# A minibinder on the face of a cupin

The surface our binder covered was a patch of strands and loops on a cupin type-2 domain-containing protein from Flavobterium. It offered backbone for pairing, several hydrophobic side chains, two neighbouring histidines and a scattering of charges.

Here was the target: MTDKINLVDLEKNILEHHYNDKVVSVNDHCLRIAINKNNIFPWHKHNRTDELFIVLEGNLRIEFENGEFVDLFPNDTYCIKSGIIHRTIAIGRTVNLCFESDEEDTEYIDFNE

And here was the 91-residue starting binder: RRVLVLVQVLPDDPDEWVVYLKVLEAEVGEDGTADVDLPGLNLDDDPDKLYEVLVYPAGNQSSKDRVRVRATAAELQGPITVEGLPVRESQ

Predicted starting complex, target first:
């Protein structure tokens, strides 16, 4: 099984505050892994595509434009629909997967302009 | 060719919080360089405060392909030059 990827082996030595990489492609979609630690990622939206979060470790907070948020813990999933402005907050070391389209459609939002 | 730019405080302690300050696009020249202008950043009052600028090739936010540049708050008041960017477009 030369194509087996163990996710723990992939992430266990990553100590950076922000790391992201593609794990594998599935048709016109991909599975990505993100490792974050005590960080806040900028506000953004995906104009045409949905994004599925799957948390493996830690506490990932997804915050929305209206001030509401959801806290995700290991084994939680959350699908962010296209067009929804959000940011992510990694509380402690957090590991999550994202399943998403290969299409580049991210728009970053600067509320100060 | 365009790139994605993230700016973060370079933490002294691995347990410090990092807020990514800005994400924007910049043009990459034929020589693999980009001039990055980051107006509107809420930079530290200490002109020597160190930041890290993470630059990703367009359409590829994978950390293995990024370039890292260290810059002080004073240096980030104006444009900075980032070198070593891939000149090859995505296939």
């Amino acid at each position: 099984m030369t194509d087996k990827i163990n996710l723990v082996d992939l992430e266990k030595n990553i100590l950076e505050h922000h790391y992201n990489d593609k794990v594998v492609s599935v048709n016109d979609h991909c599975l990505r892994i993100a490792i974050n630690k005590n960080n806040i990622f900028p506000w953004h939206k995906h104009n045409r595509t949905d994004e599925l979060f799957i948390v493996l470790e830690g506490n990932l907070r997804i915050e929305f434009e209206n001030g509401e948020f959801v806290d995700l813990f290991p084994n939680d999933t959350y699908c962010i629909k296209s067009g929804i402005i959000h940011r992510t907050i990694a509380i402690g070391r957090t590991v999550n997967l994202c399943f998403e389209s290969d299409e580049e459609d991210t728009e970053y939002i600067d509320f100060n302009e | 060719r365009r790139v994605l730019v993230l700016v973060q405080v370079l933490p002294d302690d691995p347990d410090e919080w990092v807020v990514y300050l800005k994400v924007l696009e910049a043009e990459v020249g034929e020589d693999g360089t980009a001039d990055v202008d980051l107006p509107g950043l809420n930079l530290d009052d200490d002109p020597d405060k160190l930041y890290e600028v993470l630059v990703y090739p367009a359409g590829n936010q994978s950390s293995k392909d990024r370039v890292r540049v260290r810059a002080t708050a004073a240096e980030l008041q104006g444009p900075i030059t980032v070198e070593g960017l891939p000149v090859r477009e995505s296939q």

Every structure and outcome here came from prediction, and nothing was measured.

At the outset, binder Val18 and Tyr20 paired with the backbone of target Asn38 and Ile40, while the binder loop from Gln61 to Lys66 supplied hydrogen bonds and salt bridges. Each trial made three swaps in the template, meaning the best design so far.

## The paired backbone and its flanks

Trial 1 made Arg1Met, Leu4Gln and Gly59Glu, and predicted affinity stayed about level with the template. Binder position 1 had no stable contact either way, and 59 only grazed target Glu104. Glutamine gave up most of leucine's packing against target Tyr108, suggesting that this contact was dispensable. We kept the starting design.

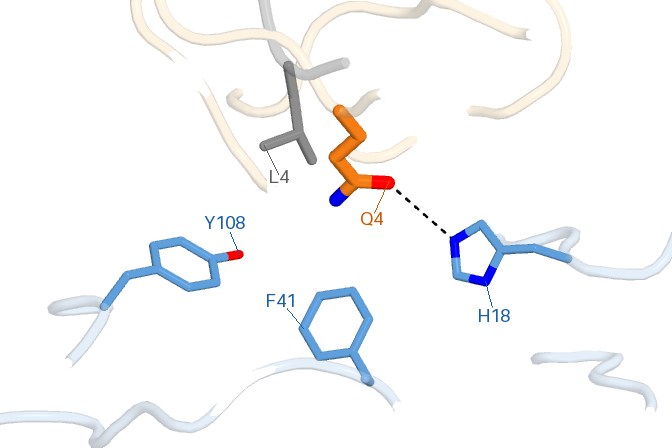
Leu4Gln near target His18, Phe41 and Tyr108, with the old binder laid onto the new pose, the old side chain gray, the new orange and target residues blue. Dashes in these pictures mark polar contacts in a single prediction; the text goes by what most predictions agree on, which may be fewer bonds.

With Asp15Lys, Trp17Gln and Tyr20Asn in trial 2, modelled binding suffered. The binder could not be placed reliably, so we had only the old contacts to reason from. Binder Asp15 had formed a salt bridge with target Lys37, which lysine might repel. The two aromatics had covered target residues including Ile40, Phe41, Ile89 and Ile91, and smaller amides probably made poor substitutes.

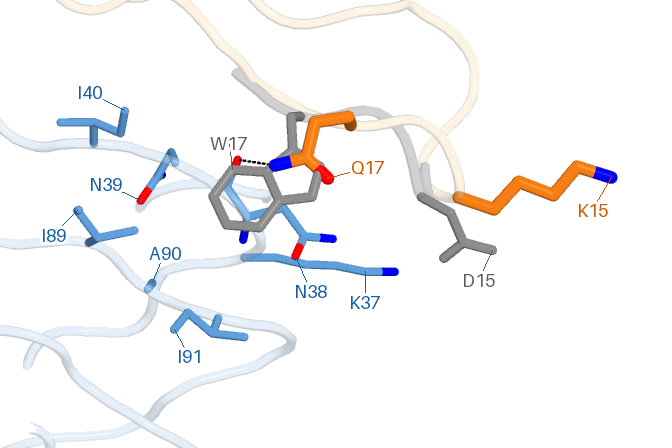
Trp17Gln and Asp15Lys beside target Lys37, Asn38, Ile40, Ile89 and Ile91.

Trial 3, with Asp15Trp, Lys22His and Gln61Tyr, was expected to come out behind the template if tested. No trustworthy pose emerged. The original residues had made salt bridges to target Lys37 and Asp110 and a hydrogen bond to target Tyr108, so losing two charge pairs was a plausible cost.

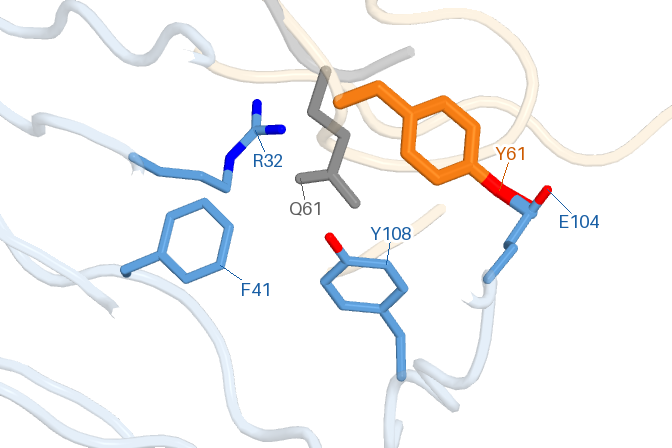
Gln61Tyr among target Arg32, Phe41, Glu104 and Tyr108.

Trial 4 combined Glu16Leu, Val23Ile and Arg66Glu, and computed affinity sank below the template's. The new contacts were uncertain. Binder Glu16 had been peripheral, and binder Val23 had rested against target Pro42 and Tyr108. The likeliest problem was binder position 66, where an acid replaced the salt-bridge partner of the target's own Glu16.

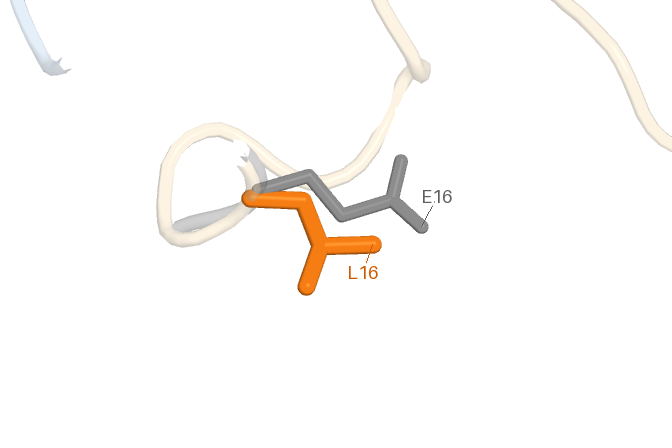
Glu16Leu on the binder, with no target residue near enough to draw.

As for Asp13Glu, Val19Ile and Tyr20Phe in trial 5, predicted binding was essentially unaffected. Binder position 13 lost a glancing contact, and Ile19 still lay against target Ile40. Binder Phe20 lost target Phe41 but retained its other packing and its backbone hydrogen bond, so the hydroxyl seemed unnecessary. The template stayed.

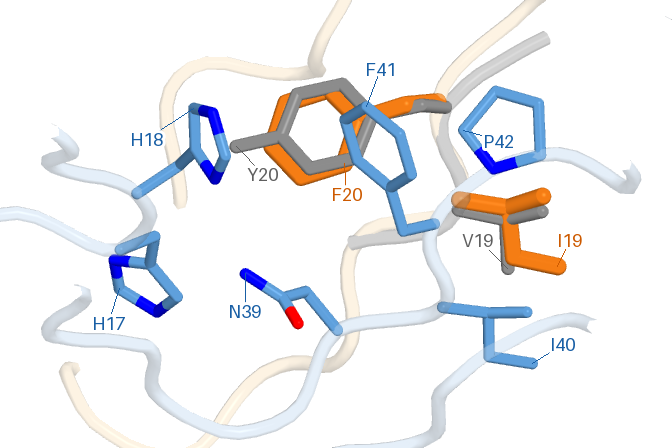
Tyr20Phe and Val19Ile beside target His18, Asn39, Ile40, Phe41 and Pro42.

Trial 6 tried Trp17Val, Tyr20Lys and Gly59Tyr, and the prediction put it behind the template. Binder Val17 merely brushed target Asn38, Lys20 lost the tyrosine's packing and backbone pairing, and Tyr59 remained marginal. As in trial 2, removing both aromatics probably stripped away useful buried surface.

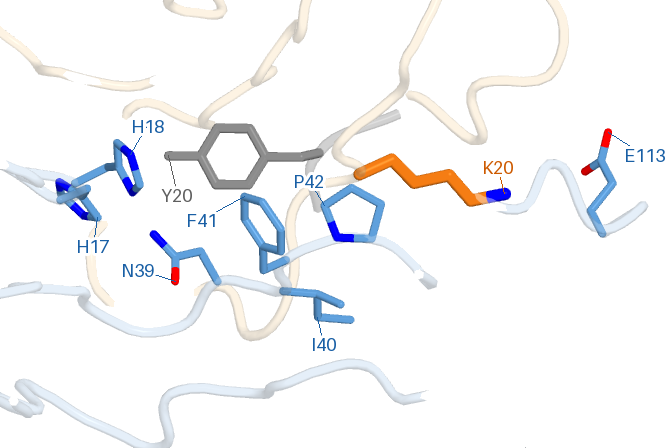
Tyr20Lys with target His18, Ile40, Phe41, Pro42 and Glu113.

## The binder's loops

In trial 7, the Leu4Phe, Pro14Gln and Gly59Arg variant's modelled affinity fell below the template's. Its placement was unresolved. Binder Leu4 had touched target Tyr108 and Gly59 had skimmed Glu104, while the backbone of binder Pro14 had hydrogen-bonded to target His17 and Lys37. Losing proline's rigidity may have loosened that loop.

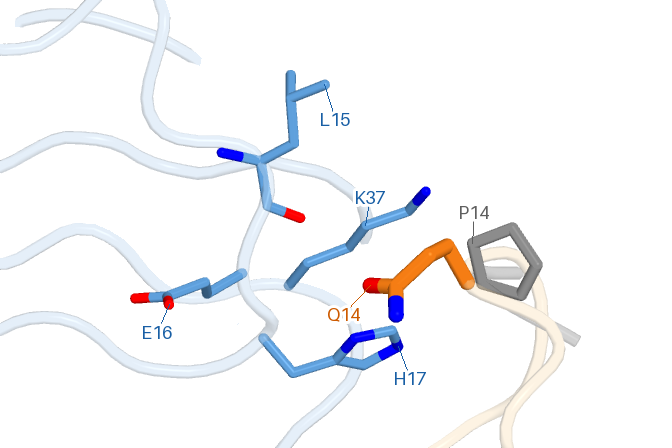
Pro14Gln near target Leu15, Glu16, His17 and Lys37.

With Glu16Met, Val19Ile and Ser63Asp in trial 8, computed binding suffered badly. There was no dependable pose, but Val19Ile had been tolerated earlier and binder Glu16 had made little contact. Suspicion fell on binder Ser63, which had lain against target Tyr19 and bonded to the backbone of Asn20. Aspartate added charge and could not donate a hydrogen bond as serine could.

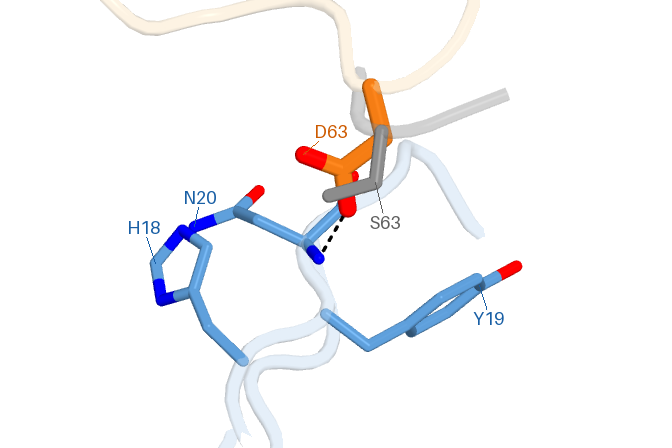
Ser63Asp beside target His18, Tyr19 and Asn20.

Trial 9, with Leu21Val, Asn60Gln and Gln61Phe, was predicted to come out ahead of the template. Binder Phe61 traded a hydrogen bond to target Tyr108 for packing against His18, Asn20 and Phe41, and its backbone bonded to target Arg32. Binder Val21 picked up target Pro42, while position 60 stayed uninvolved. The added nonpolar contact probably helped, though no swap was isolated. All three went into the new template.

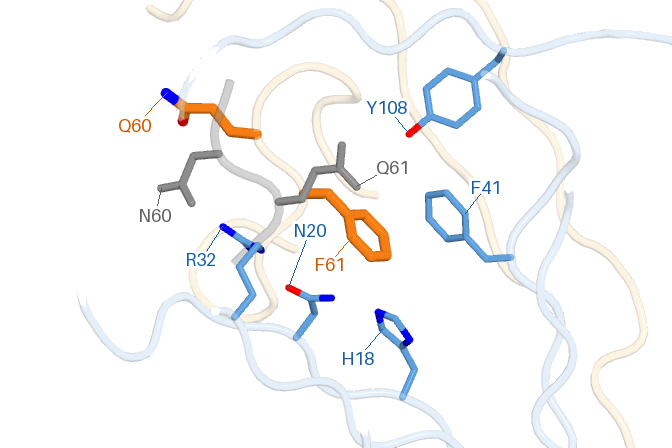
Gln61Phe and Asn60Gln with target His18, Asn20, Arg32, Phe41 and Tyr108.

Trial 10 brought Leu4Pro, Ala58Leu and Arg66Lys, and predicted affinity rose far above the template's. Binder Leu58 settled against target Tyr108, which alanine had scarcely reached. Binder Lys66 kept arginine's bonds to target Glu16 and His18, and position 4 had no lasting contact either way. Elsewhere, binder Gln8 gained a hydrogen bond to the backbone of target Ile40. Covering the tyrosine ring was an attractive explanation, but the credit belonged to the set, which became the template.

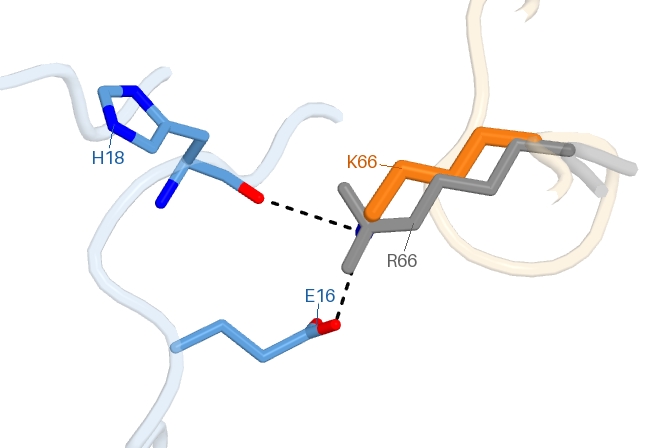
Arg66Lys facing target Glu16 and His18.

On Val18Phe, Tyr56Lys and Lys66Pro in trial 11, modelled binding suffered heavily. No convincing complex formed. Binder Tyr56 had lacked a steady contact, but Val18 had paired with target Asn38 and nestled against Asn39 and Ile40, where a ring might not fit. Proline at binder position 66 could not supply lysine's salt bridge.

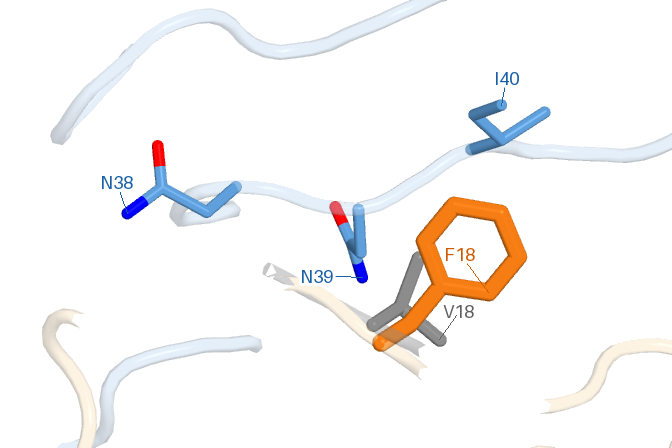
Val18Phe beside target Asn38, Asn39 and Ile40.

## Target Tyr108 and the histidine loop

Trial 12 made Leu58Ala, Ser62Asn and Lys66Arg, and was expected to finish far behind the template. Binder Ala58 lost target Tyr108, Asn62 bonded to target Arg32 in place of Asp21, and Arg66 preserved lysine's contacts. Binder Gln8 also lost its bonds to target Asn39 and Ile40. This fitted a role for the leucine without proving one.

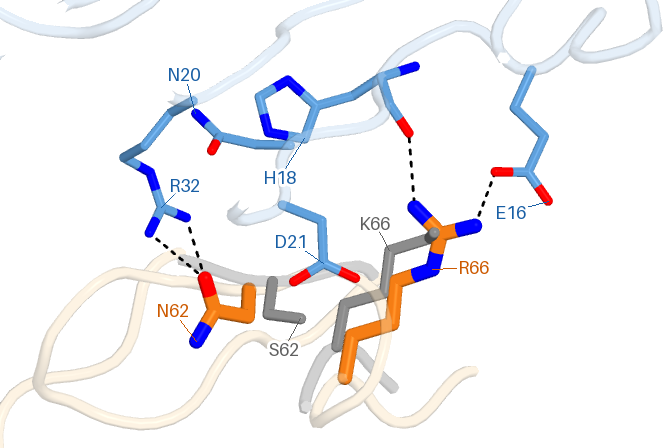
Ser62Asn and Lys66Arg with target Glu16, His18, Asn20, Asp21 and Arg32.

In trial 13, the Leu10Glu, Val23Lys and Leu58Trp variant's computed affinity dropped far below the template's. The binder's position was left in doubt. Its Leu10 had leaned on target His18, and both Val23 and Leu58 on target Tyr108. Two charges and a much larger ring probably suited those packing sites poorly.

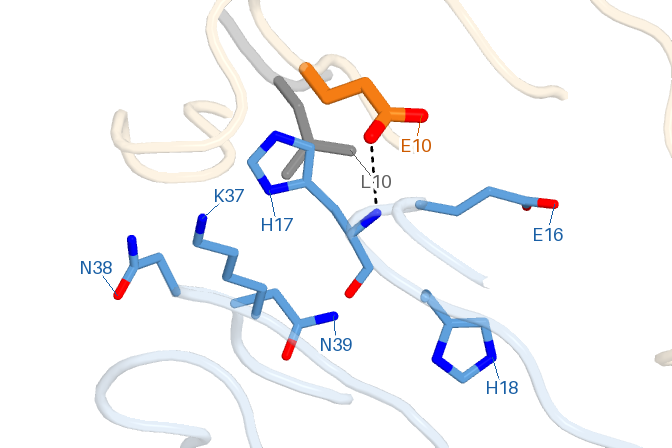
Leu10Glu near target His17, His18, Lys37 and Asn39.

With Pro14Trp, Glu16His and Ser62Gln in trial 14, predicted binding suffered greatly. Binder Trp14 lay against target Lys37, whereas proline had met His17, and binder His16 remained peripheral. Binder Gln62 lost serine's hydrogen bond to target Asp21, so for a second time a longer amide had failed to reproduce that bond.

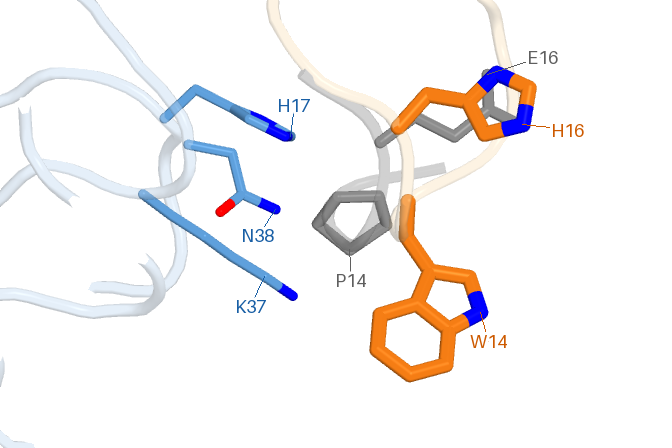
Pro14Trp and Glu16His beside target His17, Lys37 and Asn38.

Trial 15, with Glu16Gln, Trp17Ile and Leu58Phe, was predicted to trail the template by a wide margin. Binder Gln16 still only brushed target Asn38. Binder Ile17 reached target Asn38 and Ile40 but no longer Ile89 or Ile91, and Phe58 had no steady hold on target Tyr108. Being hydrophobic was apparently not enough without the matching shape.

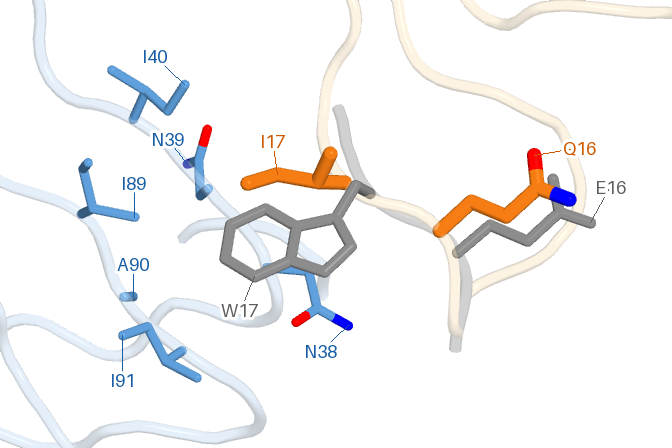
Trp17Ile and Glu16Gln with target Asn38, Ile40, Ile89 and Ile91.

Trial 16 introduced Glu16Asp, Leu58Ile and Gly59Asp, and modelled affinity sank below the template's. Binder Ile58 still met target Tyr108, Asp16 gained a backbone hydrogen bond to target His17, and Asp59 hardly touched target Glu104. Those contacts did not explain the decline, though binder Gln8 and Leu10 lost contacts elsewhere.

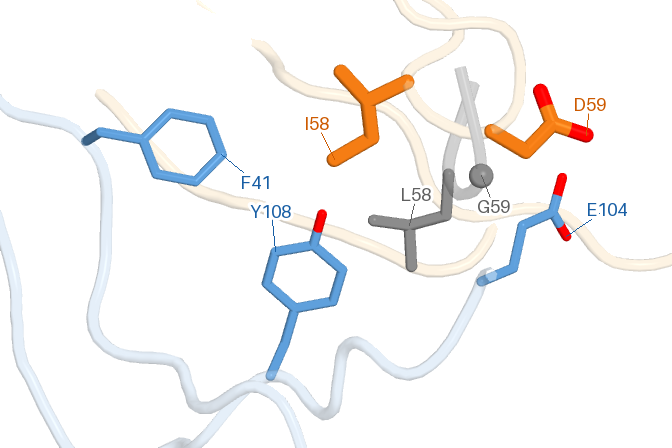
Leu58Ile and Gly59Asp near target Phe41, Glu104 and Tyr108.

## Around target Phe41 and Asn20

As for Val21Glu, Gly59Lys and Lys64Arg in trial 17, computed binding suffered severely. Binder Glu21 left target Pro42 for Asn39 and Ile40, gaining a hydrogen bond, Arg64 formed a salt bridge with target Asp21, and Lys59 stayed marginal. The cost of partly burying a carboxylate, along with binder Gln8's lost bond to target Asn39, may have outweighed those additions.

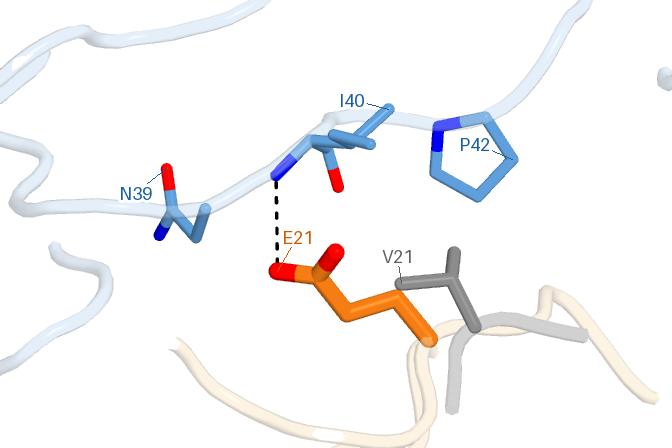
Val21Glu beside target Asn39, Ile40 and Pro42.

Trial 18, with Leu6Gln, Ser63Ala and Lys66Arg, was expected to land far behind the template if tested. Binder Gln6 kept target Pro42 but lost Phe41. Binder Ala63 retained backbone pairing with target Asn20 but lacked the hydroxyl's bond, while Arg66 matched lysine's contacts. Either loss could have mattered, as could binder Gln8 letting go of target Ile40.

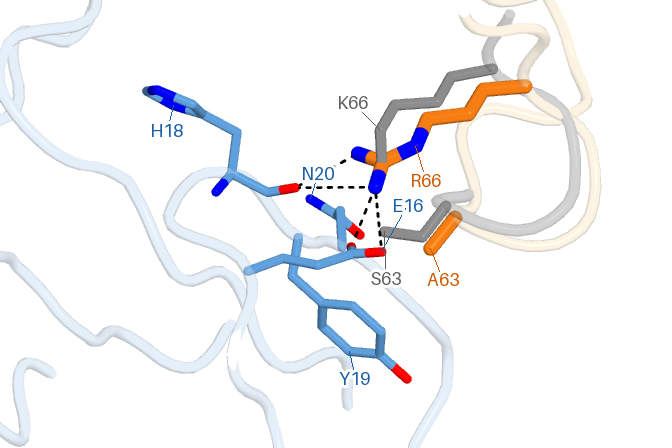
Ser63Ala and Lys66Arg with target Glu16, His18, Tyr19 and Asn20.

In trial 19, the Leu54Ser, Phe61Ser and Lys64Tyr variant's predicted affinity fell far below the template's. Binder Ser54 lost target His18, Ser61 gave up target Asn20, Arg32 and Phe41, and Tyr64 only skimmed target Asn20. The two serines probably left too much of this surface uncovered.

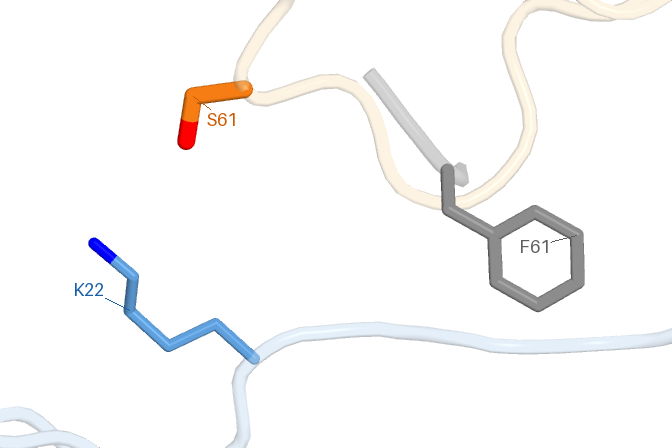
Phe61Ser near target Lys22, with the old binder laid onto the new pose.

## The interface as a whole

The best design came from trial 10 and carried Leu4Pro, Leu21Val, Ala58Leu, Asn60Gln, Gln61Phe and Arg66Lys. It was predicted to bind far better than the start, through a confidently modelled interface.

Its sequence was: RRVPVLVQVLPDDPDEWVVYVKVLEAEVGEDGTADVDLPGLNLDDDPDKLYEVLVYPLGQFSSKDKVRVRATAAELQGPITVEGLPVRESQ

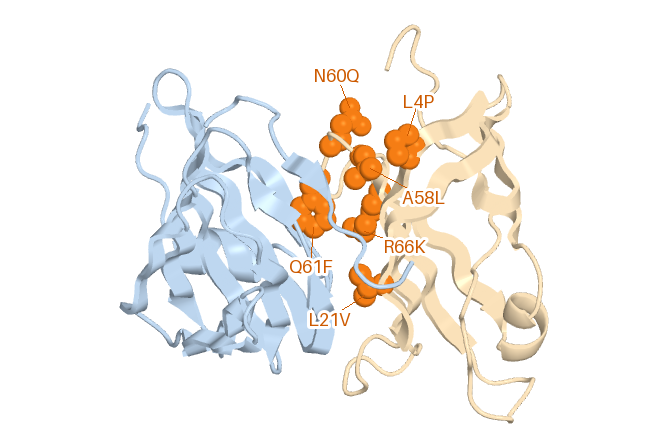
The final complex, with the target pale blue, the binder pale orange and side chains that differ from the start as orange spheres.

So what did this target want? With swaps always grouped, each preference remained an inference. The predictions favored well-fitted hydrophobic side chains on the binder: Trp17 across target Ile89 and Ile91, Leu6 and Phe61 on target Phe41, Val21 on target Pro42, Val23 and Leu58 on target Tyr108, and Leu10, Pro14 and Leu54 against the target's His17 and His18.

They also favored backbone pairing from binder Val18 and Ser63 to target Asn38 and Asn20, with binder Gln8 bonding to target Asn39 and Ile40. Small hydroxyls at binder positions 62 and 63 suited target Asp21 and Asn20, while an acid at 15 and a base at 66 complemented target Lys37 and Glu16.

The predictions went against designs that reversed those charges, put new charges into packing sites, enlarged the serines, replaced binder Pro14 or Leu58, or shrank binder Trp17 or Phe61.